Reshaping a minibinder against a Rubritalea ACT domain-containing protein

The binder covers a surface made of a helix, neighboring strands and several loops on an ACT domain-containing protein from Rubritalea. Hydrophobic side chains there sit among charged ones and exposed backbone groups. All structures here are computed, and every verdict on binding is a prediction drawn from them, not a measurement.

Target sequence: MENVLVKKEGEPVKQFSVMLQNRAGALGSLVRLVRSAKVEIIGISIQDSRDATIVRMLVTDPDIVFCLFAEKGIPYTICQMVVIGLRESGIGLAACLEALMAAETNVDFAYSLMAHPDRQSLVAMHLEDYSFGIDVLNRAGFKVLYQEDLSR

Starting binder, a helical protein of 79 residues: SAAAFVRAYRILKREISDPIQIALLLLARFAPDEDEPDEDEEDRPLSDEEFDRLFELVENRDPAGLDRELKRLVERLSQ

In silico complex, binder last:
């Protein structure tokens, strides 16, 4: 008789997306603001649109950023990101993408994170199907990281 | 500190080919906060003008300019 549910995923890594007007200094102002809250930005990416810039950020303590943006009235959105650790980023990333492609799971976008000197290379990915993507990567032997892994 | 900036750049350069992404990560890690006191200027890797220039190059989506400027800064800081 076996009925043990032994696995527990950590909290998904949260990505903040902030839309900035295409105005000189807007990016620098946002980055400096977040840094002033004693929060480490471990990943950042920009995506252009016609009239705006979308800034994507991963941080060590999303609750602090929630409070900061609420206090400052900064609109944002949140999505869940898959973060993996790679021993060798070039070869490991290719194998990761092959596993996801073989499982027919699309990667919408990805970007590298700032690793501490003592840590593996980290890549954040947005997948169409988060839970299925996690399962694929676990079966392929990749180390999946969660918010708790980045916040410490 | 200058040493931490140079080390971070070299790690990122091995892992990332896009100078815009490298610059974003360095700025996110090292740009001074809004409350930065002048007393700590000696511990900062770059001047305010140098940070502003990197932000400008990112905003202008200038990867060649960023690659050139980051190399120049790192070379100076490594001496």

Each round makes replacements in the parent, the best design so far, and is judged against it.

Predicted binding, given R7V+E15Y, stays about level. Binder Arg7 only grazes target Pro117, and valine makes no lasting contact. Tyr15 rests against target Ser121, where Glu15 forms a hydrogen bond, so that bond appears dispensable. The parent stays.

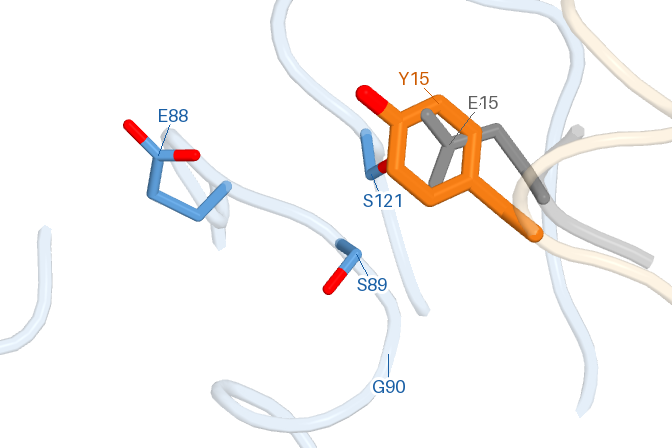
E15Y near target Ser89 and Ser121, with the old side chain gray, the new one orange and target residues blue. The close-ups each come from a single predicted structure, whose polar contacts are dashed; the discussion ignores those that don't recur across predictions.

The L12N+P37M variant gains predicted affinity and becomes the parent. In the binder's first helix, Leu12 lies against target Met114, whereas the amide of Asn12 hydrogen-bonds to the backbone of target Ala115. Neither proline nor methionine at loop position 37 touches the target steadily here. Binder Ile11 also gains contact with target Ala115, and binder Pro32 a backbone bond to target Arg32. The asparagine's bond is a plausible cause, though the two replacements are not tested apart.

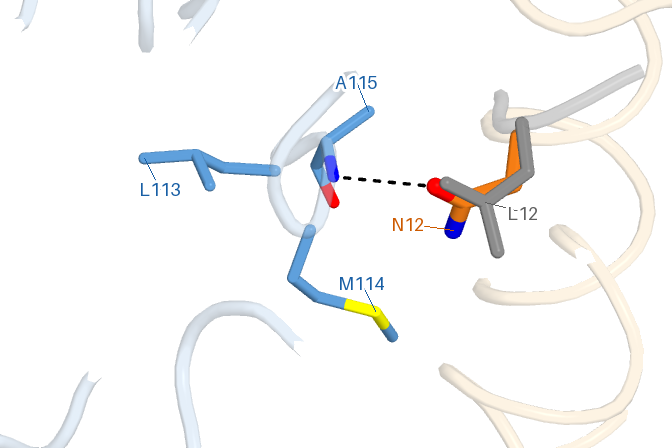
L12N beside target Leu113, Met114 and Ala115.

With I16S+Q21I, modelled binding weakens sharply. Binder Ile16 leans on target Ser112, a contact the smaller serine loses. Gln21, in the second helix, hydrogen-bonds to the backbone of target Ile44 and Ser112, while isoleucine merely brushes target Ile46. Leaving those backbone groups without a partner is probably costly, though either replacement could contribute.

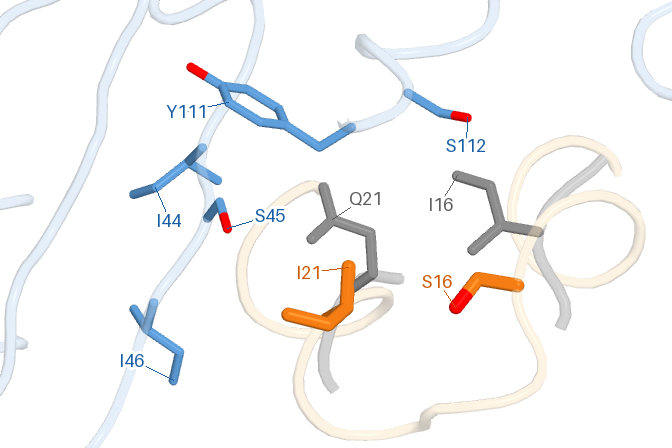
Q21I and I16S with target Ile44, Ile46 and Ser112.

P32V+R61H is a predicted loss for binding. Binder Arg61, in a loop after the third helix, lies against target Ile46, forms a salt bridge with target Asp48 and hydrogen-bonds to target Thr53. The shorter, mostly uncharged histidine scarcely reaches that aspartate. Binder Val32 also lacks the proline's backbone bond to target Arg32, and its loop neighbors lose contact with target Arg35, so both sites may matter.

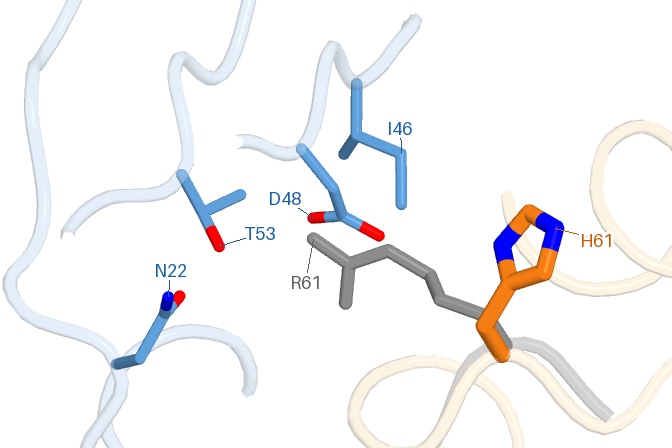
R61H near target Ile46, Asp48 and Thr53.

N12M+E15V leaves the binder's computed hold looser than the parent's. Met12 hardly touches target Ala115 and cannot reproduce the asparagine's hydrogen bond. Val15 gives up the bond to target Ser121 and sits against target Ser89. Since the tyrosine variant tolerates losing the bond at position 15, position 12 is the likelier cause.

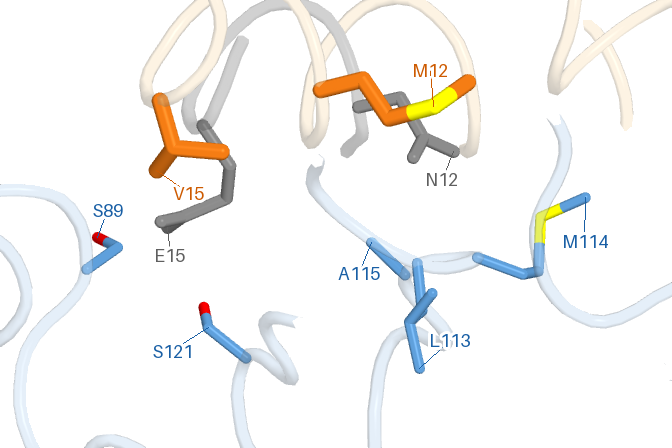
E15V and N12M with target Ser89, Ala115 and Ser121.

Given R29K+D33E, expected binding stays about level, and the parent is kept. Both replacements preserve charge. Like the arginine, binder Lys29 lies against target Met114 and bonds through its backbone to target Arg35. Binder Glu33 keeps the aspartate's contacts with target Arg35 and Ser36 and its salt bridge to target Lys38.

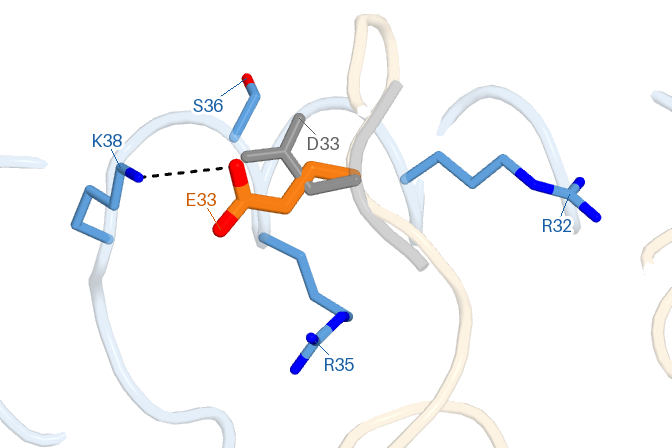
D33E beside target Arg35, Ser36 and Lys38.

The F30A+E36L variant loses predicted affinity. At the end of the second helix, binder residue 30 only skims target Arg35, whether phenylalanine or alanine. In the loop that follows, Glu36 forms a salt bridge with target Lys38, while leucine finds no stable partner. The lost charge pair may explain the result, but the phenylalanine could also support the binder's own shape.

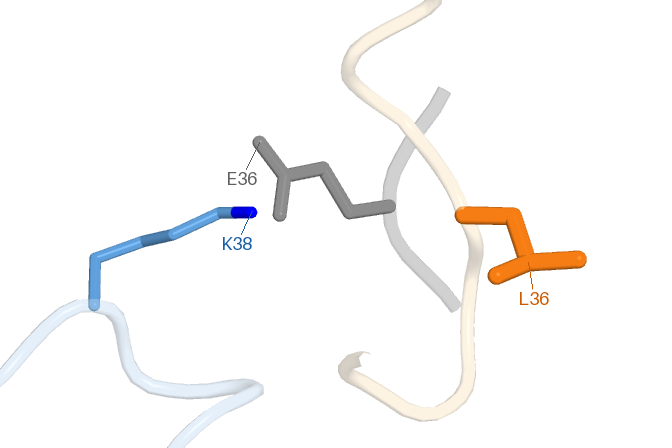
E36L near target Lys38.

With Q21M+R29L, computed binding weakens greatly. Binder Leu29 retains the arginine's contacts with target Arg35 and Met114. Binder Met21 settles against target Ser45 but lacks the glutamine's bonds to the target backbone. Another large loss with a nonpolar residue at position 21 suggests that this pocket needs hydrogen bonding more than hydrophobic bulk.

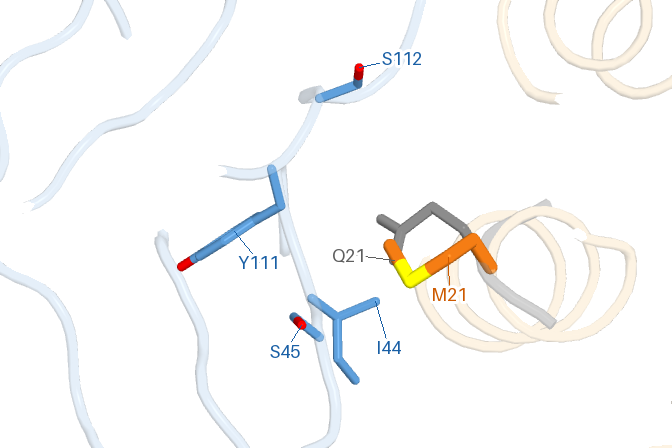
Q21M among target Ile44, Ser45 and Ser112.

Q21E+R61L is a loss for modelled binding. Binder Glu21 keeps the bond to target Ser112 but not to Ile44, consistent with a carboxylate that accepts hydrogen bonds but cannot donate them. Binder Leu61 touches target Asp48 without pairing with its charge, and the arginine's contacts with target Ile46 and Thr53 disappear. The cost cannot be divided between the two.

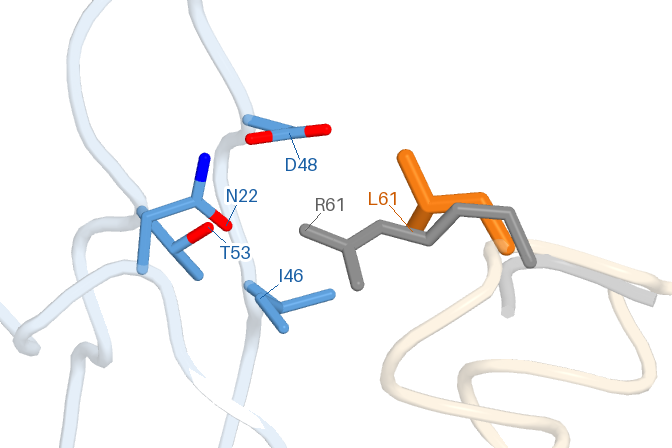
R61L near target Ile46, Asp48 and Thr53.

E34D+R61H leaves the predicted grip looser than the parent's. Binder Asp34 touches target Arg32, where Glu34 has no steady contact. His61 this time hydrogen-bonds to target Asp48, yet still lacks the arginine's salt bridge and other contacts. Every variant without Arg61 has fared worse, which suggests that its length and charge both count.

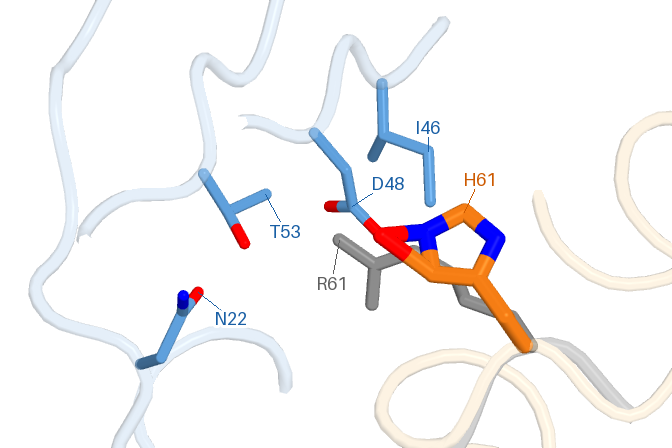
R61H with target Ile46, Asp48 and Thr53.

Modelled binding, given F30L+A31L, drops. Binder Leu30 loses the phenylalanine's faint contact with target Arg35. Leu31 keeps the alanine's backbone bond to that arginine and adds packing against target Val31 and Arg32. However, binder Ala28 and Pro32 lose their backbone bonds to the target, so the added bulk may displace the loop. The loss of binder Phe30 is another possible cause.

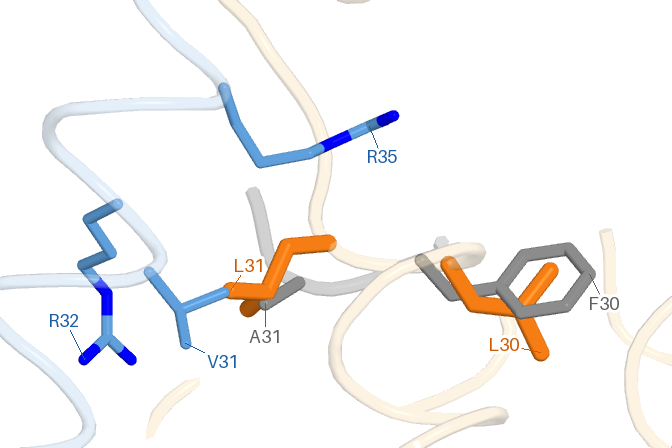
A31L and F30L beside target Val31, Arg32 and Arg35.

The R29K+D33P variant gains computed affinity and becomes the parent. Binder Lys29 again keeps the arginine's contacts. Pro33 still rests on target Arg35 and Ser36 but gives up the salt bridge to target Lys38. Binder Ala28 loses its bond to target Arg35, while binder Glu34 gains a backbone-to-backbone bond with target Arg32. This variant differs from R29K+D33E only at position 33, which points to the proline. Its ring restricts the backbone and may hold the loop in a shape that fits the target helix.

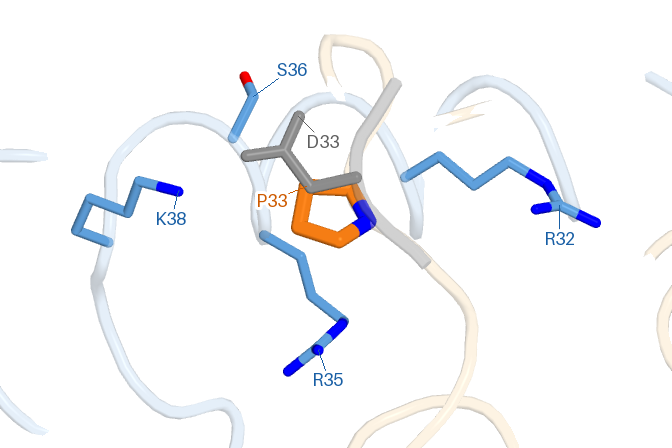
D33P beside target Arg32, Arg35, Ser36 and Lys38.

With I11A+I22V, predicted binding holds roughly steady, and the parent stays. Binder Ala11 touches target Ala115, His116 and Pro117 just as isoleucine does, so little side chain seems needed there. Binder position 22 has no lasting target contact in either form.

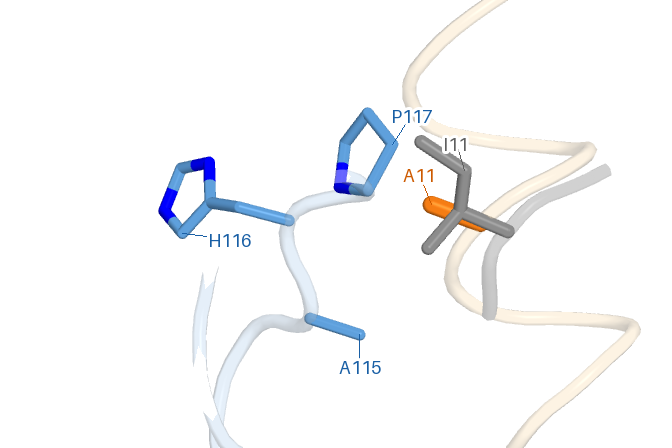
I11A against target Ala115, His116 and Pro117.

I11A+E56R is about binding-neutral in the model. Binder Ala11 now misses target Pro117 but keeps the other contacts. The charge reversal at position 56, in the third helix, involves no steady target contact before or after.

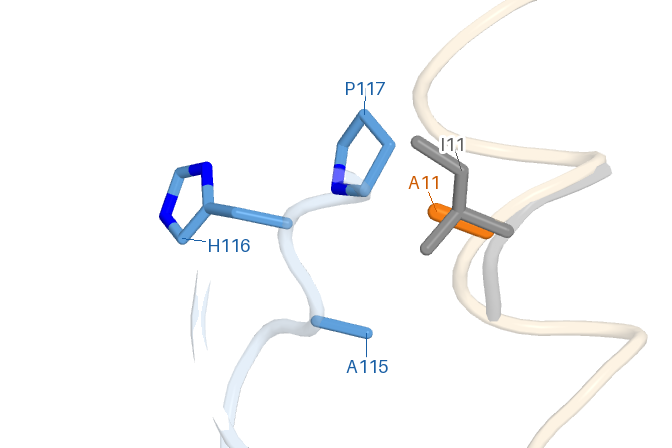
I11A near target Ala115, His116 and Pro117.

E15V+K71R leaves the expected hold much as it is in the parent. Binder Val15 only brushes target Ala115 and Ser121, losing the glutamate's hydrogen bond, and position 71 in the fourth helix stays clear of the target. This tolerance strengthens the inference that N12M drives the earlier N12M+E15V loss.

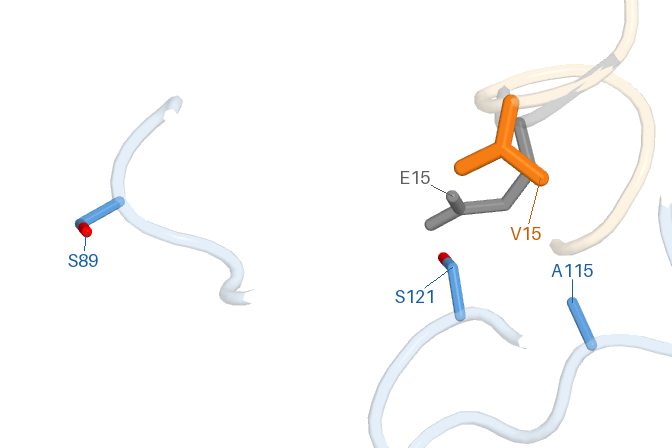
E15V with target Ser89, Ala115 and Ser121.

Computed binding, given I11A+E49A, stays about level. Binder Ala11 keeps contact with target Ala115 and His116, though not Pro117. Neither glutamate nor alanine at position 49 in the third helix engages the target, so removing that charge has no apparent cost.

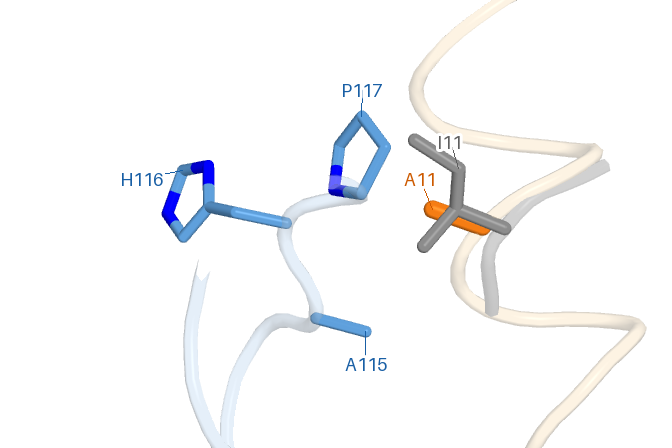
I11A beside target Ala115, His116 and Pro117.

The best design overall carries L12N+R29K+D33P+P37M. It is predicted to bind better than the start, with a confidently modelled interface in which binder Met37 now touches target Arg32.

Final binder: SAAAFVRAYRINKREISDPIQIALLLLAKFAPPEDEMDEDEEDRPLSDEEFDRLFELVENRDPAGLDRELKRLVERLSQ

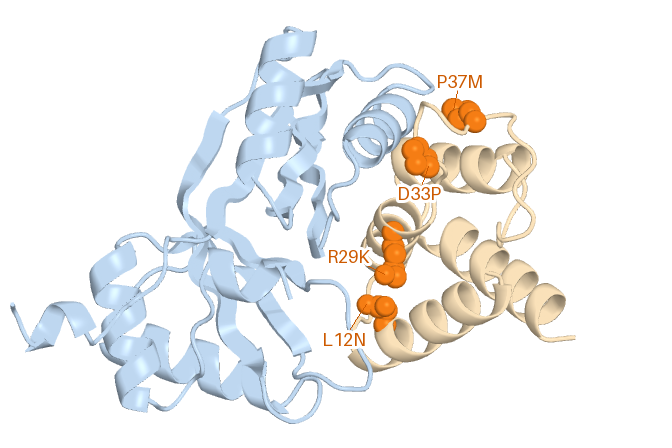
The final complex, with the target pale blue, the binder pale orange and side chains that differ from the start as orange spheres.

For this target, the predictions favor amides that meet its exposed backbone: binder Gln21 for target Ile44 and Ser112, and binder Asn12 for target Ala115. They favor a long, positive Arg61 opposite target Asp48, and a binder loop with Pro33 against the target helix and acidic Glu36 facing target Lys38.

Other contacts persist but are untested. Binder Leu24, Leu25, Phe55 and Val58 supply hydrophobic packing, binder Asp52 pairs with target Arg32, and binder Glu59 bonds to the backbone of target Gly25 to Leu27. Binder positions 11 and 15 appear forgiving, and replacements away from the interface change little on their own evidence. The predictions argue against nonpolar residues at binder positions 12 and 21 and against replacing Arg61, and they suggest caution in shrinking Ile16 or disturbing Phe30, Ala31 and Pro32.